# Designing a nanobody against a Pseudonocardia STAS domain protein

The target is a STAS domain-containing protein from Pseudonocardia: MIETSSSAYLASDPGMLPSWWRMVDRRDGVHLLVGGELDMSSADLLDEALRLLEIFPLTSHVDLSAVTYADSDGMEPLAASARRRARNELPPLHLAGASRPVKRLFDVLSGAEPRESATAG

The starting nanobody, numbered sequentially along its chain, is: QVQLQESGGGLVQAGGSLRLSCAASGSTSGITVMGWYRQAPGKQRELVAVILSRLTAYADSVKGRFTISRDNAKNTVYLQMDSLRPEDTAVYYCNAYDQEYLTEKYWGQGTQVTVSS

Predicted structure:
């Protein structure tokens, strides 16, 4: 069962963990680090980062270890990237640091498993 | 905050060259990724080239013809466009990401490139 959070935190809320990404150049290529809460409010930002990552050669690494919350809307850009990579014969995404529920949600959204959901947090 | 100003656009014959510049000013110490996008009339904006540190990447449609480079001391990114074609006609936008703490995106106002046949 996929459950979406009933509300996104406001950026000015002191308890809110805003979403962010960073690209870093490492020995095995560019890595995309992602952190904070992945929900509807962060989806466009993440989609842009993933499209940028896709044009660097031999790059597929996404580090989710700093993600504190994820729902299906927030994870959809990752699933969409996986589908684009499959269509365009690019290296599949390599997700590091994802919790088991987050990894399973990704697999469901990308079509690798029967539909299922998880909430990280 | 960061301001981006593009320059170098204009009218050029097919087969010609242009060099675009994008100067970043303001609080620029956190800028990590800079790039060029373009938007032709009636089309969606598309990524053209991106630079991260010394790594560069390009859309397939411009590989071998366009070169992105960055002068870190000036916080300026360049797009050298060679072997221009009419289909390269578009407004070219510079963008930058400031990633010192969170991720903030900035856009320039664009510069027109028109390639006549």
């Amino acid at each position: 069962m996929i459950e979406t959070s009933s509300s996104a935190y406001l950026a000015s809320d002191p308890g809110m963990l805003p979403s962010w990404w960073r690209m870093v150049d490492r020995r095995d290529g560019v890595h995309l680090l992602v952190g904070g809460e992945l929900d509807m409010s962060s989806a466009d930002l993440l989609d842009e980062a993933l499209r940028l990552l896709e044009i660097f050669p031999l790059t597929s690494h996404v580090d989710l270890s700093a993600v504190t919350y994820a729902d299906s809307d927030g994870m959809e850009p990752l699933a969409a990237s996986a589908r684009r990579r499959a269509r365009n014969e690019l290296p599949p995404l390599h997700l590091a640091g994802a919790s088991r529920p987050v990894k399973r949600l990704f697999d469901v959204l990308s079509g690798a498993e029967p539909r299922e959901s998880a909430t990280a947090g | 905050q960061v301001q981006l100003q593009e320059s170098g656009g204009g009218l050029v014959q097919a087969g010609g060259s242009l060099r675009l510049s994008c100067a970043a000013s303001g609080s620029t110490s956190g800028i990590t990724v800079m790039g060029w996008y373009r938007q032709a009339p009636g089309k969606q904006r598309e990524l053209v080239a991106v630079i991260l540190s010394r790594l560069t990447a390009y859309a397939d449609s411009v590989k071998g013809r366009f070169t992105i480079s960055r002068d870190n001391a000036k916080n300026t990114v360049y797009l050298q466009m060679d072997s221009l074609r009419p289909e390269d006609t578009a407004v070219y936008y510079c963008n930058a990401y400031d990633q010192e703490y969170l991720t903030e995106k900035y856009w320039g106002q664009g510069t027109q490139v028109t390639v006549s046949s």

Nothing here is measured in a lab: structures are predicted, and each effect is judged from the computed interface.

## L55V+A57L+Q99Y

What happens when two CDR2 substitutions join a CDR3 tyrosine? The calculation strongly disfavors them. Originally, binder Leu55 touches target Asp25, binder Ala57 meets target Ile55 and Phe56, and binder Gln99 hydrogen-bonds to target Trp21 and Arg22. The new design cannot be placed reliably, leaving the cause unclear.

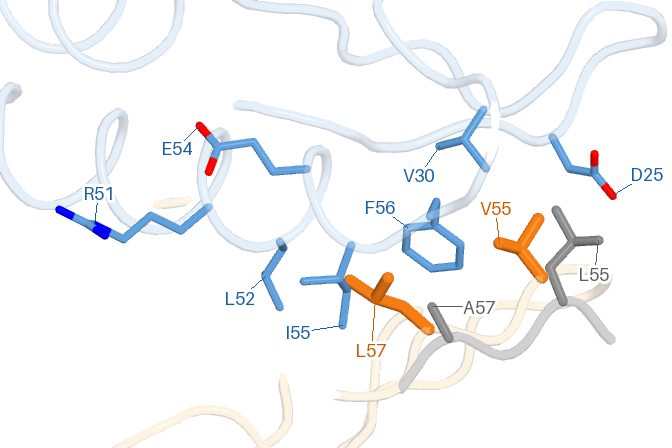
A57L and L55V overlaid on the earlier pose near target Asp25, Ile55 and Phe56, with old side chains gray, new ones orange and target residues blue. The close-ups each come from a single predicted structure, whose polar contacts are dashed; the discussion ignores those that don't recur across predictions.

## L52M

Can methionine replace leucine in CDR2? It is predicted to impair binding greatly. Binder Leu52 rests against target Met23 and Val30, whereas methionine yields no dependable pose. Both are hydrophobic, so shape or flexibility probably matters.

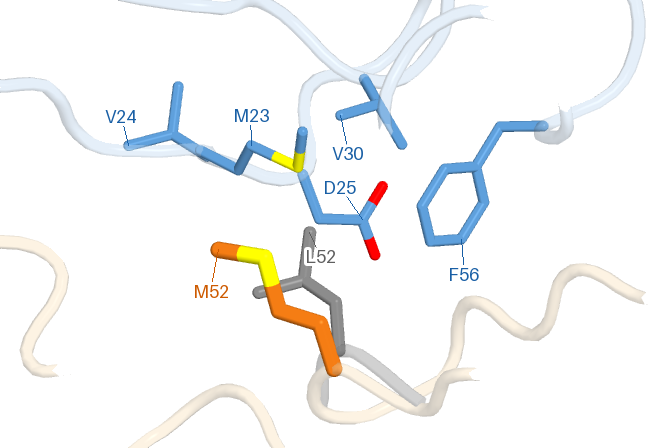
L52M overlaid on the earlier pose, near target Met23 and Val30.

## L55Y+A57V+E100K

How do bulkier CDR2 residues and a CDR3 charge reversal fare? They are disfavored by the calculation. Binder Tyr55 adds contacts with target Val30 and Phe56, and binder Val57 keeps alanine's partners. But binder position 100 loses its backbone hydrogen bond to target Arg22, and framework Leu47 leaves the target helix. These losses may outweigh the gains.

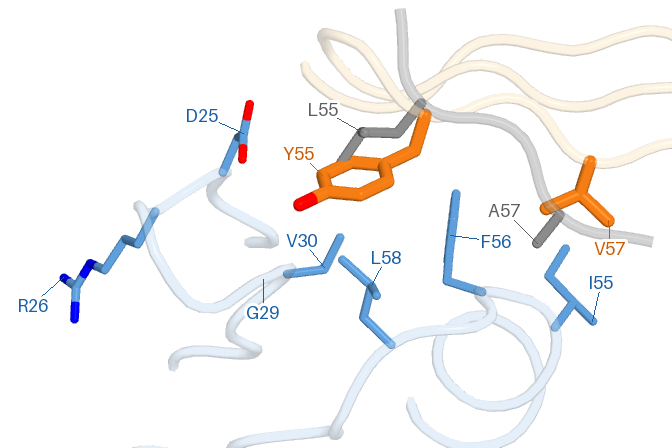
L55Y and A57V beside target Asp25, Val30, Ile55 and Phe56.

## Y101P+L102S+K105N

What about three smaller CDR3 residues? Together they are predicted to impair binding. The nanobody adopts a different pose, giving up its Leu102 packing against target Pro18 and Trp20 and its Lys105 salt bridge to target Glu48.

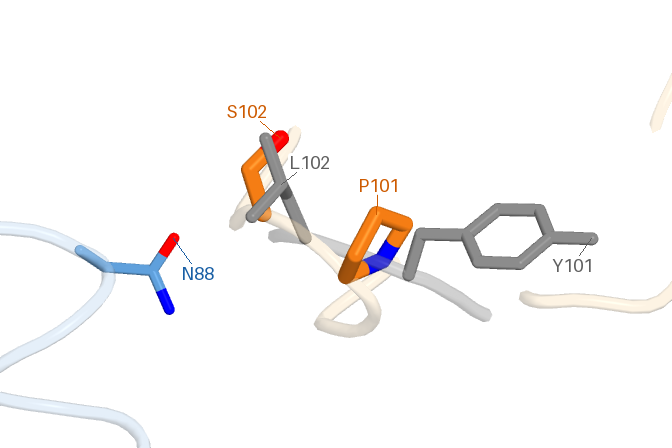
L102S and Y101P near target Asn88, with the old binder overlaid on the new pose.

## V33Y+L52V+L102H

What does one substitution in each CDR do? The calculation disfavors this set. Binder Tyr33 packs against target Trp21 and Leu52, but binder Val52 trades target Val30 for Phe56. Binder His102 only grazes the target strand, possibly a poor exchange for leucine's packing.

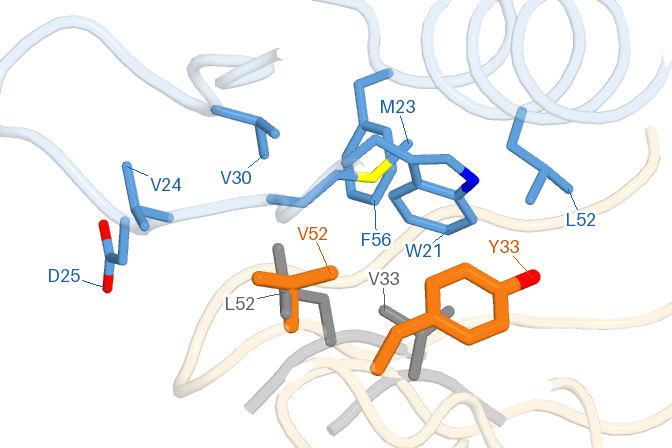
L52V and V33Y among target Trp21, Met23, Leu52 and Phe56.

## V50T+Y58D+Y101D

How does the nanobody respond to a threonine and two aspartates? The change is predicted to impair binding severely, and no reliable pose emerges. Both replaced tyrosines only brush the target, while binder Val50 sits against target Leu52, Ile55 and Phe56. A hydroxyl may suit that oily patch poorly, though the added charges could also matter.

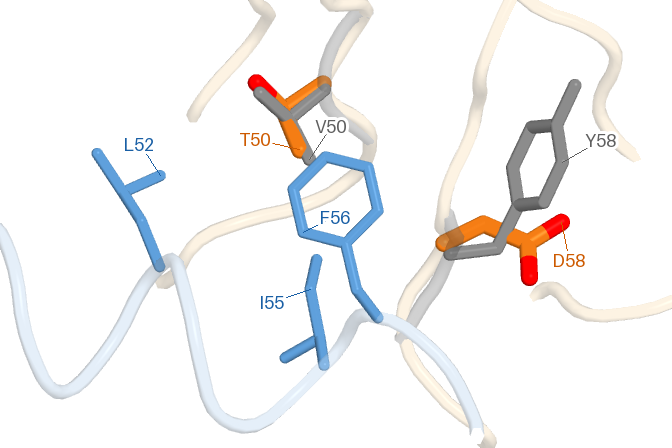
V50T and Y58D overlaid on the earlier pose, near target Leu52, Ile55 and Phe56.

## V33I+L52F+L102V

What if each CDR swaps one hydrophobic residue for another? This design is favored by the calculation and becomes the best design so far. Binder Phe52 keeps target Met23 and Val30 and adds Val24, Asp25 and Phe56. Binder Ile33 meets target Met23 and Leu52, and binder Val102 moves to target Ala11. In the shifted pose, target Asp25 gains a hydrogen bond from binder Ser53 and a salt bridge from binder Arg54. The broad ring plausibly helps, but the credit belongs to the set.

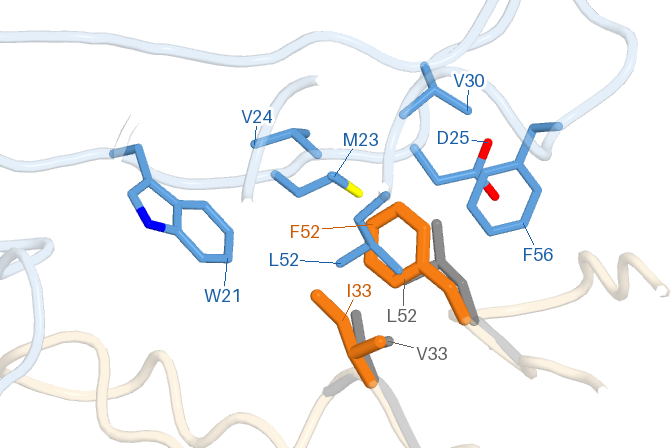
L52F and V33I near target Met23, Val30, Leu52 and Phe56, with the old binder overlaid on the new pose.

## F52M

Can methionine stand in for that ring? The calculation strongly disfavors it. Binder Met52 reaches only target Met23 and Val30. Methionine now trails both leucine and phenylalanine, suggesting that a flexible, unbranched chain fits this surface poorly.

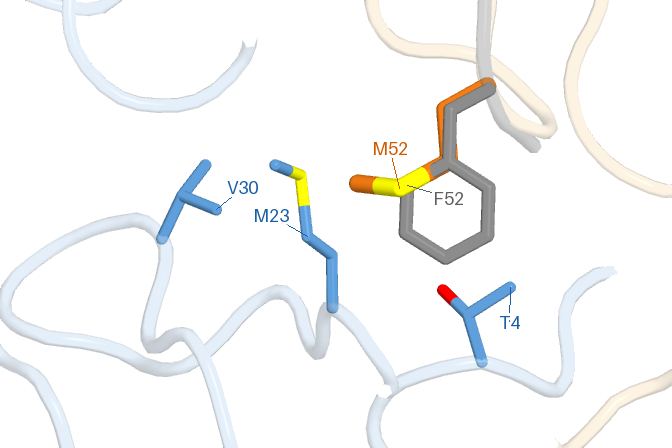
F52M near target Met23 and Val30, with the old binder overlaid on the new pose.

## S53V+R54N+A96M

What follows from changing two CDR2 neighbors and a CDR3 alanine? The trio is predicted to impair binding. Binder Val53 and Asn54 lose the hydrogen bond and salt bridge to target Asp25, likely leaving its carboxylate less well paired. Binder position 96 has no lasting target contact before or after.

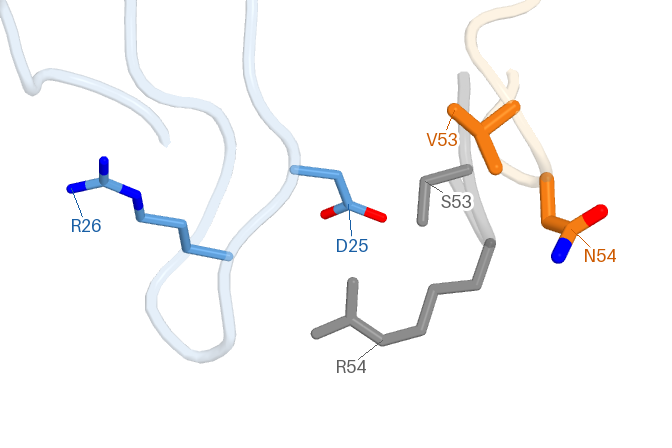
R54N and S53V beside target Asp25 and Arg26.

## Y101S+T103L+Y106W

How do serine, leucine and tryptophan suit CDR3? The calculation disfavors them. The replaced tyrosines make only glancing contacts, but binder Thr103 hydrogen-bonds to the backbone of target Trp21. Leucine's side chain cannot do that and meets target Leu45 instead, which may explain the decline.

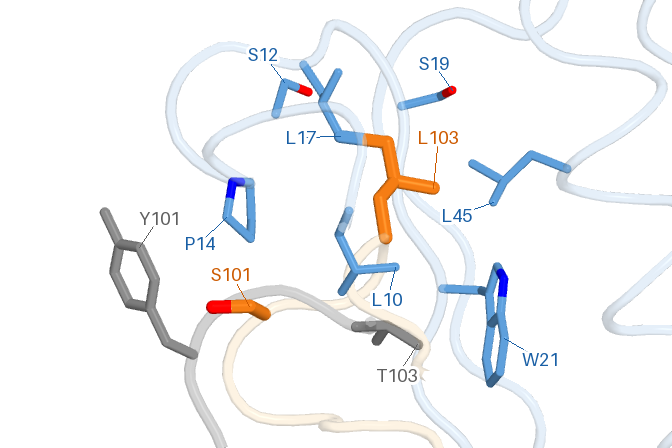
T103L and Y101S near target Pro14, Trp21 and Leu45.

## S53A+Y97E+E104Q

What about alanine in CDR2 with glutamate and glutamine in CDR3? This design is heavily disfavored by the calculation and has no trustworthy pose. Binder Tyr97 normally lies against target Trp21 and Leu52 and hydrogen-bonds to target Glu48, which glutamate might repel. Alanine also removes binder Ser53's hydroxyl, a partner of target Asp25.

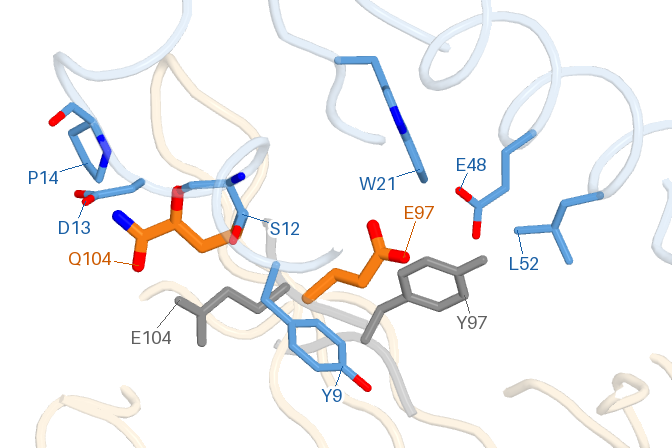
Y97E and E104Q with target Tyr9, Trp21, Glu48 and Leu52.

## A57P

Does proline suit this CDR2 position? It is predicted to improve binding and is carried forward. Like alanine, it touches target Ile55 and Phe56, so the contacts do not explain the gain. Proline may help by restricting the backbone.

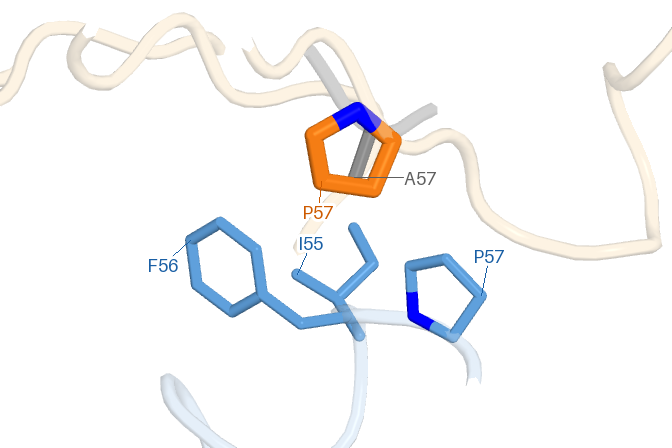
A57P beside target Ile55, Phe56 and Pro57.

## D98Y+E104K+K105S

What does rearranging CDR3's charges do? The calculation favors it, and all three substitutions join the best design so far. Binder Ser105 replaces the salt bridge to target Glu48 with a hydrogen bond, binder Lys104 grazes target Leu45, and binder Tyr98 makes no lasting contact. As the pose shifts, binder Gln99 loses hydrogen bonds while binder Glu100 gains a salt bridge to target Arg22, so the benefit may be indirect.

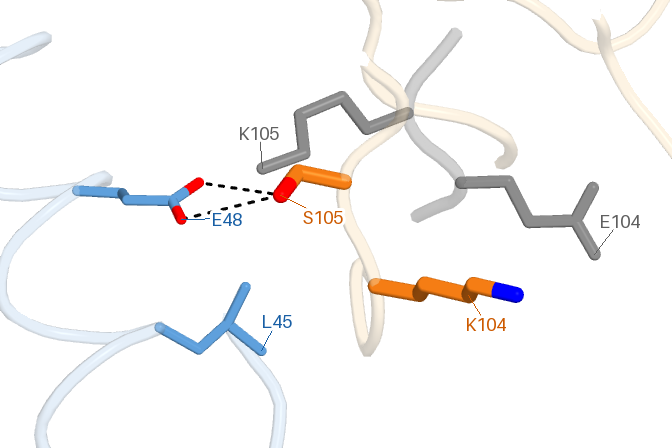
K105S and E104K beside target Leu45 and Glu48.

## Y101T

Can threonine take this CDR3 tyrosine's place? The swap is predicted to impair binding. By now, binder Tyr101 lies against target Pro14, Trp20 and Arg22. Threonine loses those contacts, probably for lack of reach, and the neighboring salt bridge to target Arg22 disappears too.

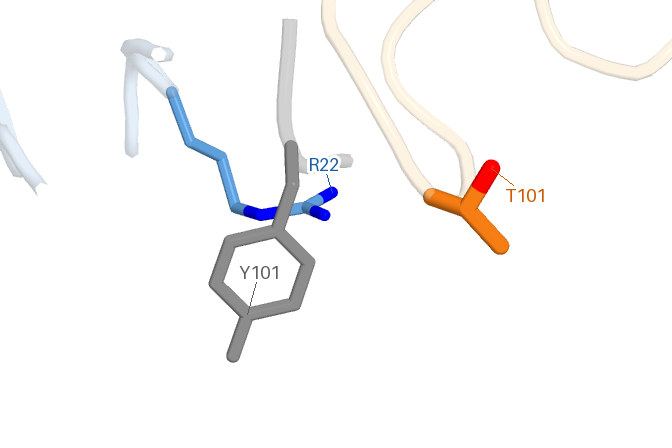
Y101T near target Arg22, with the old binder overlaid on the new pose.

## Y58F

Does this CDR2 hydroxyl matter? Predicted binding is essentially unchanged, so tyrosine stays. Either ring only skims target Ile55, suggesting that the hydroxyl contributes little.

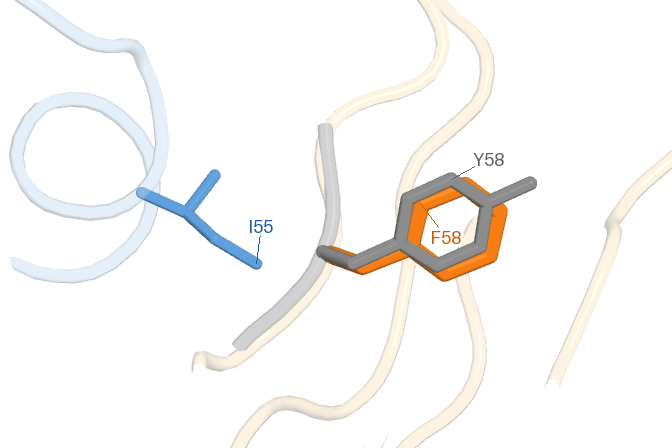
Y58F beside target Ile55.

## I33A+Y101Q+K104Y

How does a CDR1 alanine combine with two CDR3 substitutions? The calculation strongly disfavors the result and cannot settle on a pose. Binder Lys104 has little contact to lose, but binder Ile33 covers target Trp21 and Leu52, and binder Tyr101 covers target Pro14, Trp20 and Arg22. Removing both packing groups is a plausible cause.

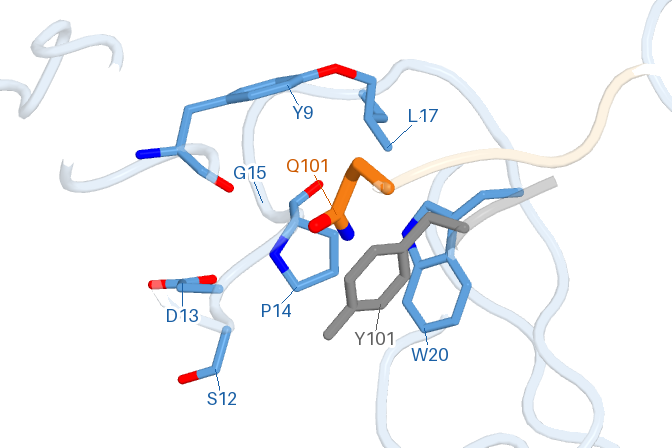
Y101Q overlaid on the earlier pose, near target Pro14, Leu17 and Trp20.

## The resulting nanobody

The best design overall carries V33I+L52F+A57P+D98Y+L102V+E104K+K105S. Its interface is confidently modelled, and the substitutions are predicted to improve binding greatly over the start.

Its sequence is: QVQLQESGGGLVQAGGSLRLSCAASGSTSGITIMGWYRQAPGKQRELVAVIFSRLTPYADSVKGRFTISRDNAKNTVYLQMDSLRPEDTAVYYCNAYYQEYVTKSYWGQGTQVTVSS

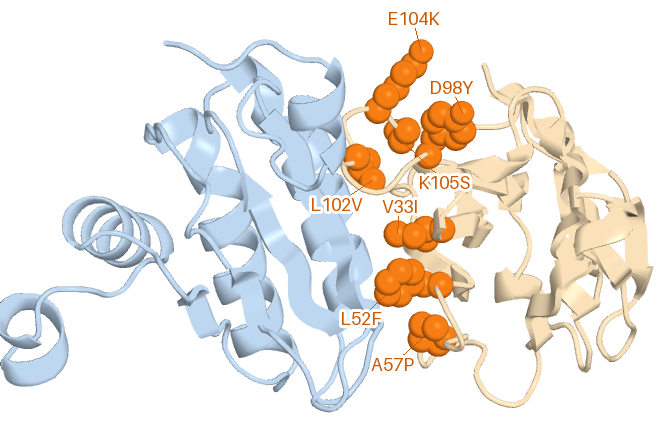
The final complex, with the target pale blue, the binder pale orange and substituted side chains as orange spheres.

## What this target wants from a binder

The predictions favor hydrophobic cover across the target's strands and adjoining helix. Binder Phe52 supplies a broad ring over target Met23, Val30 and Phe56. Binder Ile33, Leu47, Val50 and Pro57 share the nonpolar patch formed by target Leu52, Ile55 and Phe56. Binder Tyr97 and Tyr101 add aromatic packing at target Trp21 and Trp20 respectively, while binder Val102 pairs its backbone with that of target Trp21.

Around this core, the favored design matches the target's charges. Target Asp25 takes a hydroxyl and a positive charge from binder Ser53 and Arg54, target Glu48 takes hydroxyls from binder Tyr97 and Ser105, and target Arg22 takes a carboxylate from binder Glu100.

The clearest things to avoid in the binder are methionine at 52 and threonine at 101, each disfavored on its own. The predictions also caution against a polar residue at 50, an acid at 97, alanine at 33 and removing the partners of target Asp25, though that evidence comes only from combined substitutions.